# Reading the interface between a minibinder and a HotDog domain

A phenylalanine sits on a loop of our target, just ahead of a helix that begins with two glycines. The target is a HotDog ACOT-type domain-containing protein, and the binder is a 79-residue minibinder that faces it with four strands. Every structure and binding outcome here comes from computation, with nothing measured.

Target sequence: MGAISDETGKEQRKAMKKVEDSRTEQVYVIRSQHINPQGRLFGGYLMQWIDEMAGIVSRRHCGKMVTTASIDNLNFKAGAYQNDMVVLVGRMTYVGRTSMEVRVDTYVEDYRGNRRSINRAYLVMVAVDEEGIPVEVPGLLMETEAEHAEWAGGEKRYLLRKQRRAEGY

Starting binder: DRRITVNIVFAKRANGRKAYLNIIDDNTGETRYAYAKFPKSMSKSDMRRKSIKLAEKFIRKFPGSEDAKVTYNFRGLDR

Computed backbone of the complex, before any changes:
Amino acid sequence: MGAISDETGKEQRKAMKKVEDSRTEQVYVIRSQHINPQGRLFGGYLMQWIDEMAGIVSRRHCGKMVTTASIDNLNFKAGAYQNDMVVLVGRMTYVGRTSMEVRVDTYVEDYRGNRRSINRAYLVMVAVDEEGIPVEVPGLLMETEAEHAEWAGGEKRYLLRKQRRAEGY
Amino acid sequence: DRRITVNIVFAKRANGRKAYLNIIDDNTGETRYAYAKFPKSMSKSDMRRKSIKLAEKFIRKFPGSEDAKVTYNFRGLDR
Repeated sequence: MGAISDETGKEQRKAMKKVEDSRTEQVYVIRSQHINPQGRLFGGYLMQWIDEMAGIVSRRHCGKMVTTASIDNLNFKAGAYQNDMVVLVGRMTYVGRTSMEVRVDTYVEDYRGNRRSINRAYLVMVAVDEEGIPVEVPGLLMETEAEHAEWAGGEKRYLLRKQRRAEGY
Repeated sequence: DRRITVNIVFAKRANGRKAYLNIIDDNTGETRYAYAKFPKSMSKSDMRRKSIKLAEKFIRKFPGSEDAKVTYNFRGLDR
């Protein structure tokens, strides 16, 4: 049952945004400054770029300031080397009332243009006002079976995080 | 014989800095990740010190870490 509505009798409805409205891709070229003593990409730069991608995606979704609440699934399977291209693809997977989950896929692209996946991270971003107080975000409009599957996974992760918080874990 | 590498990248933000930590057991390749936020008022030396303390918490989770040689690599906090 919807709320009683006006300007013209219309129901008040939660704003909805498509997954594609905020989907973002970025490419980084690995330079000497990014390389650890073993000749591979510093994982800290990769973490920074992933966090920044989630910030971009979530801000595009909600139009508000955002802060990172958690980062899950950082386990970089393969190294990246100087002159490699690292490609990050971010997209929304799930929203709560003030929180947003962003999936960030990380690929390494070789000179032939082939991409191999090296990480998939899930970040929880919270929309905040200027005082850092959580504020509501738009809902997520899912258009594909894959997006619905991502929502189901995101909801599961949300409930697990909520359970762990309640138990003190 | 046990060696641990800690890589720490600092990034400036409008309200302070963030630190991104990789803590690697060089013998096994097992890696732990940590993340910290620091207020704008905190000095660079204090941020470095607190990041090391955070890393030490994760280092203790690796077997045999009491005798480990730990190497720290910092980026993004240079003068």

Each step changes the parent sequence, meaning the best binder so far.

## The strands facing the target helix

Step 1. Is a variant with tyrosine 20 to phenylalanine and arginine 75 to serine worth pursuing?

Result: No, it is predicted to bind worse. In the parent, Tyr20 on strand 2 lies against target Gly44, Met47 and Gln48 and hydrogen-bonds to Asp51, while Arg75 on strand 4 rests on target Phe42 and Tyr45. The variant cannot be placed reliably, and we cannot divide the blame.

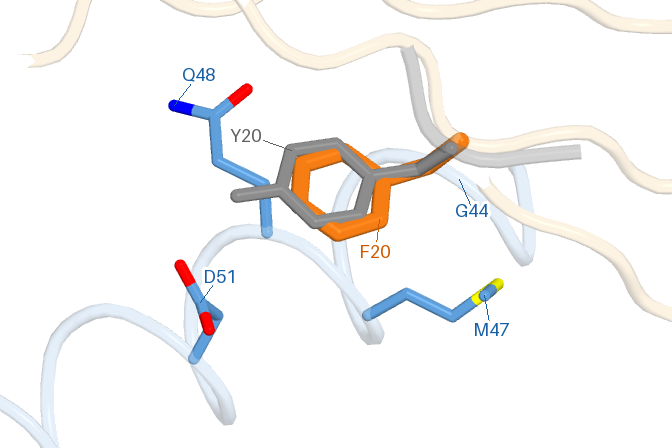
Tyrosine 20 to phenylalanine beside target Gly44, Met47, Gln48 and Asp51, with the old side chain gray, the new one orange and target residues blue. Dashes in these pictures mark polar contacts in a single prediction; the text follows the consensus of the predictions, so the two can differ.

Step 2. What would you expect from changing tyrosine 20 to threonine?

Result: Expect much weaker binding, likely. Again the modelled placement is uncertain. A short, branched threonine probably cannot both cover the helix and reach target Asp51 as tyrosine does.

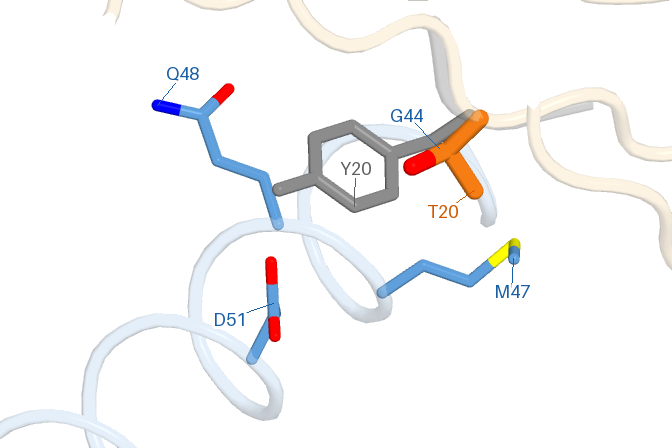
Tyrosine 20 to threonine, with the variant laid onto the parent's pose, near target Gly44, Met47, Gln48 and Asp51.

Step 3. Does changing leucine 21 to valine make binding tighter?

Result: No, predicted binding is about as tight. Either side chain at this strand 2 position only grazes target Met47, so little seems to be at stake. Leucine stays.

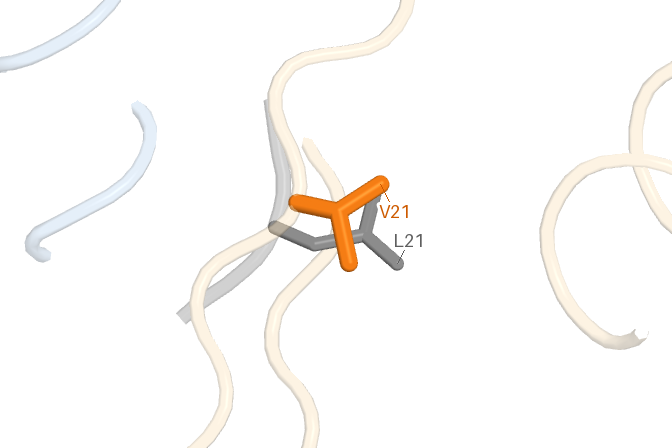
Leucine 21 to valine, with no target residue near enough to draw.

Step 4. Is valine 9 to leucine worth pursuing?

Result: Yes, it is predicted to bind better and becomes the parent sequence. On strand 1, valine covers target Gly44 and Tyr45, and leucine also reaches Gln48. Glycine leaves the helix surface open, and the longer side chain plausibly fills that space better, although binder Ala11 loses touch with target Gln48, and binder Tyr20 with target Gly44.

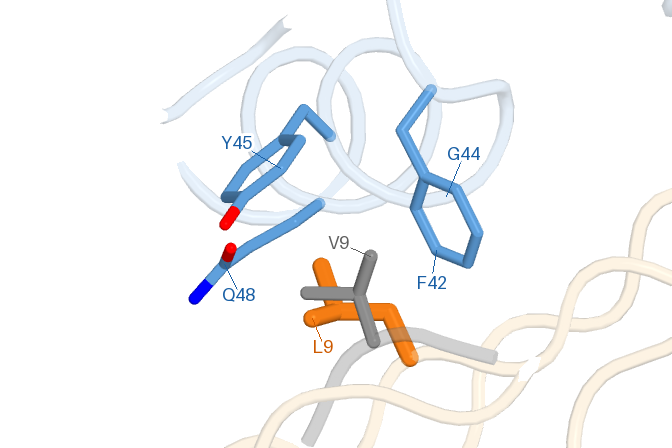
Valine 9 to leucine among target Phe42, Gly44, Tyr45 and Gln48.

## Along the third strand

Step 5. What would you expect from arginine 13 to lysine together with tyrosine 33 to leucine?

Result: Expect weaker binding, likely. Arg13 on strand 1 forms a salt bridge with target Glu52, which lysine hardly reaches. On strand 3, Leu33 still meets target Met47 but lacks tyrosine's hydrogen bond to the Phe76 backbone. Either loss could matter.

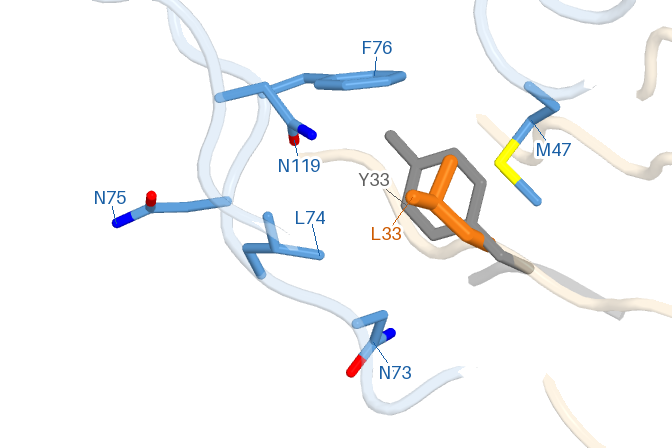
Tyrosine 33 to leucine near target Met47, Asn73 and Phe76.

Step 6. Does the lysine 37 to arginine variant bind more tightly than the parent sequence?

Result: No, about as tightly in the prediction, so lysine stays. Arginine keeps this strand 3 position's hydrogen bond to the backbone of target Thr68 and drops the one to Thr67, apparently at little cost.

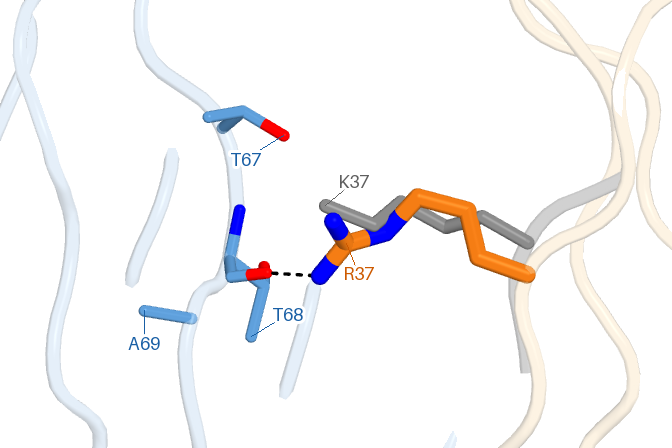
Lysine 37 to arginine beside target Thr67, Thr68 and Ala69.

## The loop around target Phe42

Step 7. Is asparagine 7 to aspartate, paired with arginine 32 to lysine, worth pursuing?

Result: Yes, predicted binding improves, and both changes carry forward. On strand 1, Asn7 simply leans on target Phe42, whereas Asp7 adds hydrogen bonds to target Asn36 and the Gly43 backbone. A carboxylate generally suits the exposed amides at the start of a helix. Binder Asp26 also gains a salt bridge with target Arg40. Binder position 32 has no lasting contact either way, so aspartate is the likelier cause, though it is not tested alone.

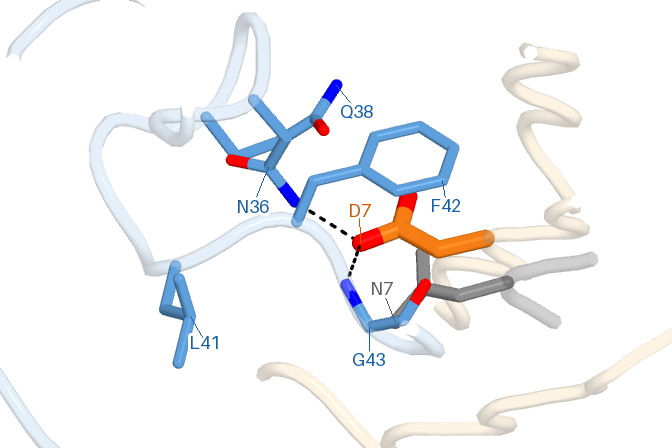
Asparagine 7 to aspartate near target Asn36, Phe42 and Gly43.

Step 8. What happens if we change the binder's asparagine 73 to isoleucine and arginine 75 to methionine?

Result: Expect much weaker binding, probably. Both strand 4 positions still touch target Phe42, but asparagine's hydrogen bond to target Gln38 disappears, as do arginine's to target Tyr45 and the Gln33 and Ile35 backbones. Binder Asp7 also lets go of target Asn36. This loop seems to need polar partners as well as cover.

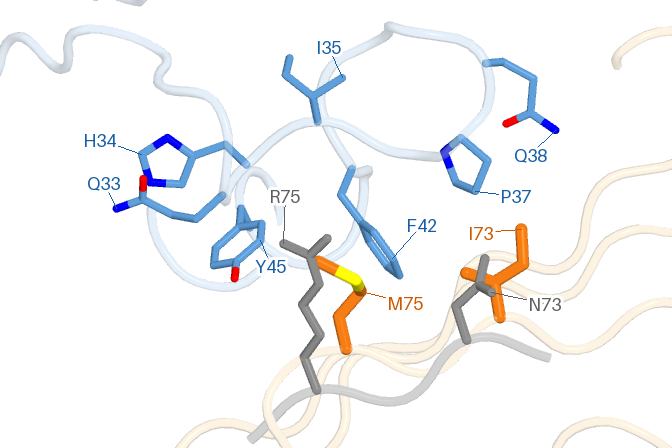
Asparagine 73 to isoleucine and arginine 75 to methionine near target Gln33, Ile35, Pro37, Gln38, Phe42 and Tyr45.

## Across the face of the sheet

Step 9. Does tyrosine 33 to leucine, on its own, give tighter binding?

Result: Yes, modelled binding is tighter, and the change is kept. Leucine stays on target Met47, trades Leu74 and Phe76 for Ile71 and Asn73, and hydrogen-bonds through its backbone to target Asn73. The smaller side chain may let strand 3 settle closer. This casts suspicion on Lys13 in step 5, although the parent has changed since.

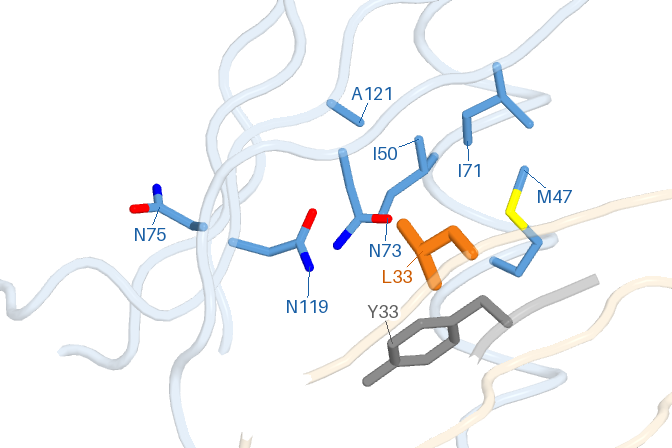
Tyrosine 33 to leucine among target Met47, Ile50, Ile71 and Asn73.

Step 10. Is a binder with threonine 5 to tyrosine and asparagine 73 to leucine worth pursuing?

Result: No, it is predicted to bind far worse. Thr5 on strand 1 hydrogen-bonds to target Arg40, and binder Asn73 to target Gln38. Their replacements touch the loop but make neither bond, and binder Asp7 again loses target Asn36. The damage probably reflects this weakened polar network.

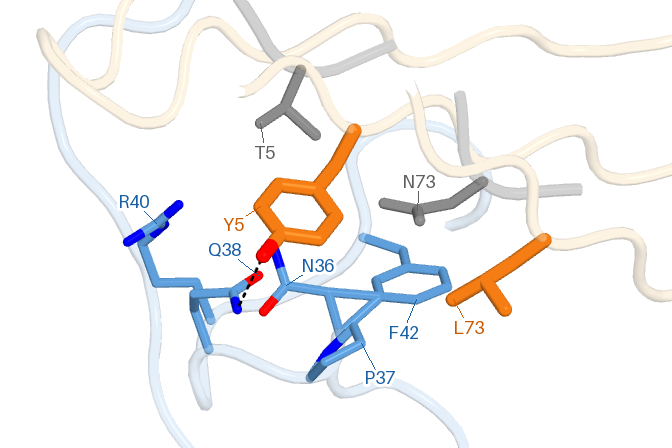
Threonine 5 to tyrosine and asparagine 73 to leucine near target Asn36, Pro37, Gln38, Arg40 and Phe42.

Step 11. What would you expect from tyrosine 35 to valine with arginine 75 to leucine?

Result: Expect weaker binding, likely. On strand 3, valine retains only target Ile71, giving up hydrogen bonds to the Thr68 and Ala69 backbones. Binder Leu75 still covers target Phe42 and Tyr45, but its side chain cannot bond to the loop backbone. Both losses may contribute.

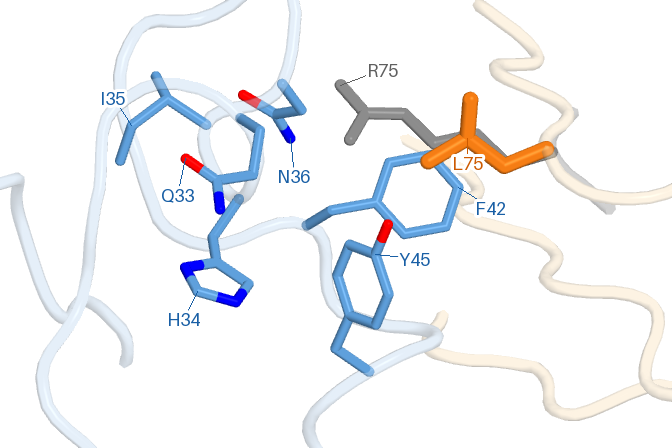
Arginine 75 to leucine near target Gln33, Ile35, Phe42 and Tyr45.

Step 12. Do leucine 9 to threonine and tyrosine 20 to phenylalanine tighten binding?

Result: No, computed binding is far less tight. Threonine gains a hydrogen bond to the backbone of target Tyr45 but no longer reaches Gln48. Phenylalanine keeps most of the ring's packing but has no hydroxyl for target Asp51. The new bond apparently cannot repay these losses.

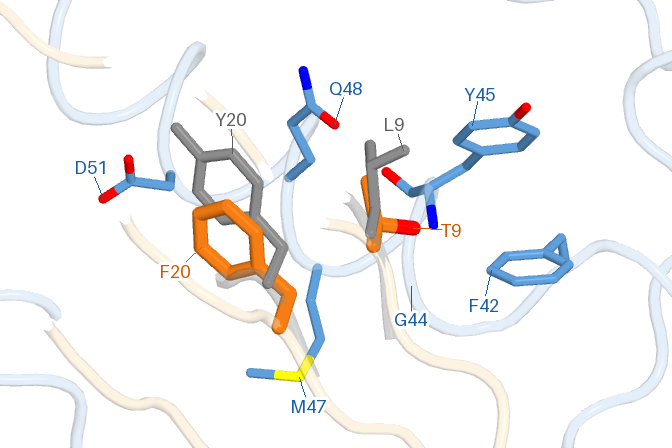
Leucine 9 to threonine and tyrosine 20 to phenylalanine against target Gly44, Tyr45, Met47, Gln48 and Asp51.

Step 13. Is threonine 31 to alanine with tyrosine 35 to methionine worth pursuing?

Result: Yes, it is predicted to bind better, and both strand 3 changes join the parent sequence. Alanine gives up hydrogen bonds to target Asn73 and Asn119. Methionine lies on target Thr68 and Ile71 without tyrosine's bonds to the target backbone. A flexible nonpolar chain may fit well here, but the contacts do not explain the gain.

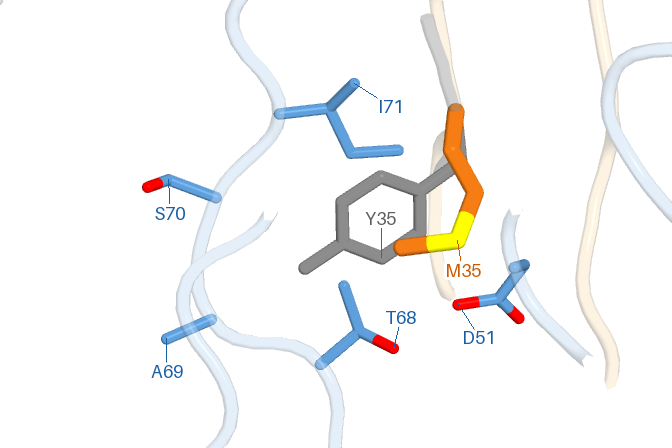
Tyrosine 35 to methionine beside target Thr68, Ala69, Ser70 and Ile71.

## The polar contacts at the loop and helix

Step 14. What would you expect from aspartate 7 to glutamate?

Result: Expect weaker binding, probably. Glutamate keeps the charge and the hydrogen bonds to target Asn36 and Gly43, but packs against neither. Binder Thr5, Ile24 and Asn73 also lose contacts with the target loop, which suggests that the extra methylene disturbs a close fit.

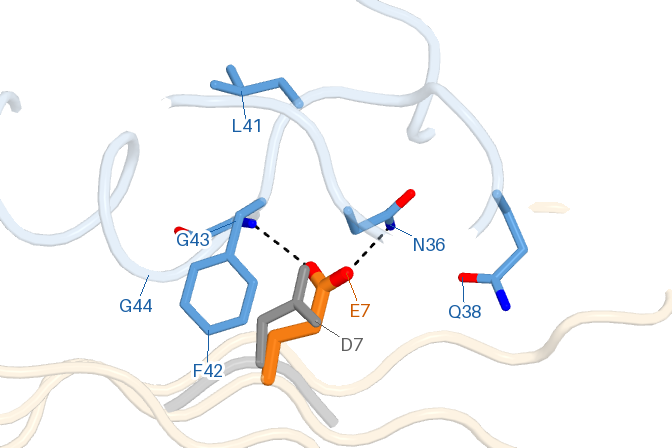
Aspartate 7 to glutamate near target Asn36, Phe42 and Gly43.

Step 15. Does a variant with tyrosine 20 to phenylalanine and leucine 33 to tyrosine bind more tightly?

Result: No, less tightly in the prediction. Phenylalanine touches the same helix residues but loses the hydrogen bond to target Asp51. Restoring binder Tyr33 reverses step 9 and removes that position's backbone bond to target Asn73. Either could explain the decline.

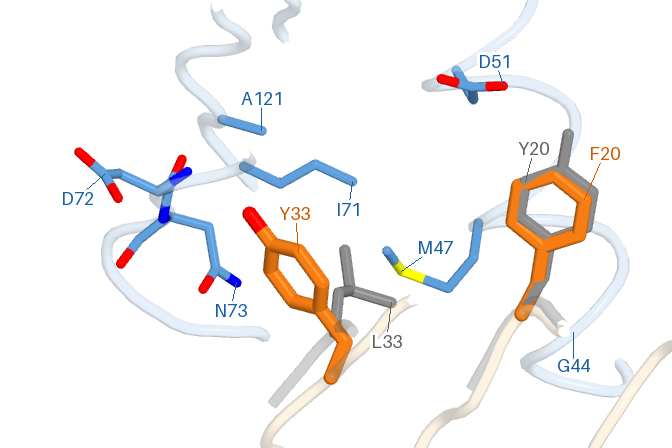
Tyrosine 20 to phenylalanine and leucine 33 to tyrosine near target Met47, Asp51, Ile71 and Asn73.

Step 16. Is tyrosine 20 to leucine with arginine 75 to phenylalanine worth pursuing?

Result: No, predicted binding is far worse. Leucine touches only target Met47 and Asp51, phenylalanine rests on target Phe42 and Gly44, and all the hydrogen bonds from both positions vanish. The salt bridge from binder Arg13 to target Glu52 goes too. Nonpolar bulk seems a poor substitute.

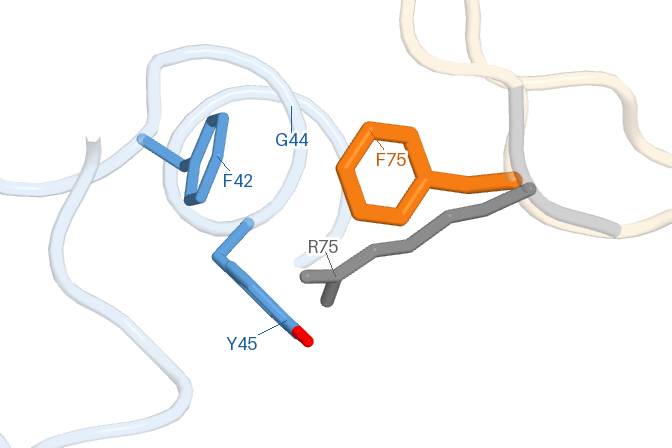
Arginine 75 to phenylalanine, with the old binder laid onto the new pose, near target Phe42, Gly44 and Tyr45.

## The binder's helix and the margins of the site

Step 17. What would you expect from changing aspartate 46 to glutamate?

Result: Expect roughly unchanged binding. This position lies on the binder's helix, where neither acid keeps contact with the target. Aspartate stays.

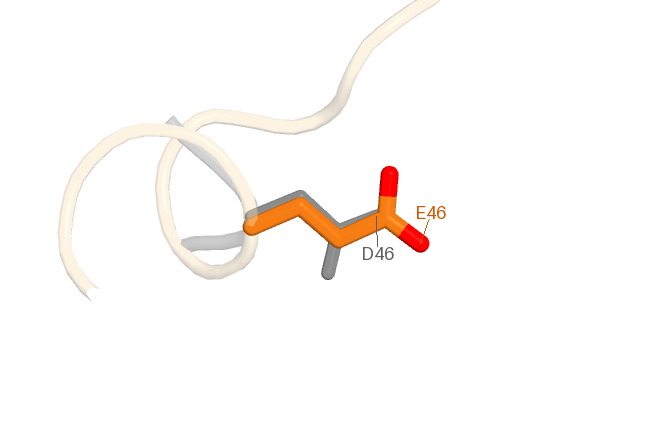
Aspartate 46 to glutamate, with no target residue within drawing range.

Step 18. Do isoleucine 8 to tyrosine and methionine 35 to alanine give tighter binding?

Result: No, modelled binding is less tight. Position 8 on strand 1 only brushes target Phe42, before and after. Alanine loses target Thr68 and scarcely reaches Ile71, and binder Arg13 loses its salt bridge. The missing methionine packing is a plausible cause, though the new tyrosine could contribute.

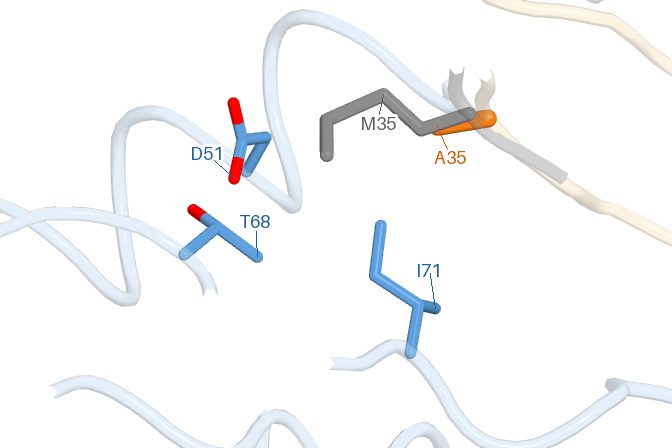
Methionine 35 to alanine near target Asp51, Thr68 and Ile71.

## The whole interface

The best design comes from step 13 and is predicted to bind far better than the start, with a confidently modelled interface. It carries Asp7, Leu9, Ala31, Lys32, Leu33 and Met35.

Final binder: DRRITVDILFAKRANGRKAYLNIIDDNTGEAKLAMAKFPKSMSKSDMRRKSIKLAEKFIRKFPGSEDAKVTYNFRGLDR

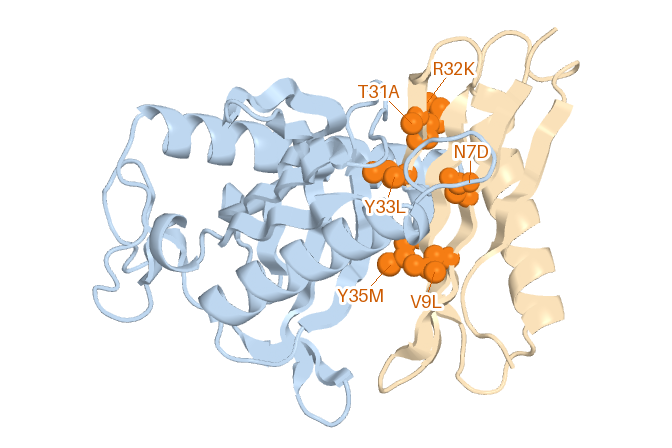
The final complex, with the target pale blue, the binder pale orange and the side chains that differ from the start as orange spheres.

So what does this target want? Along its helix, the predictions favor leucine at binder position 9 and tyrosine at 20, whose ring covers the surface while its hydroxyl meets target Asp51. Binder Arg13 and Lys18 supply positive partners for target Glu52 and Asp51. Against the target's strand, they favor medium-sized nonpolar side chains, leucine at binder position 33 and probably methionine at 35, while 37 accepts lysine or arginine.

Around target Phe42, the predictions favor residues that both pack and hydrogen-bond: a short aspartate at binder position 7, asparagine at 73 and arginine at 75. They argue against lengthening Asp7 or shrinking Tyr20 and, on the evidence of paired changes only, against small side chains at 35 or nonpolar replacements at 20, 73 and 75.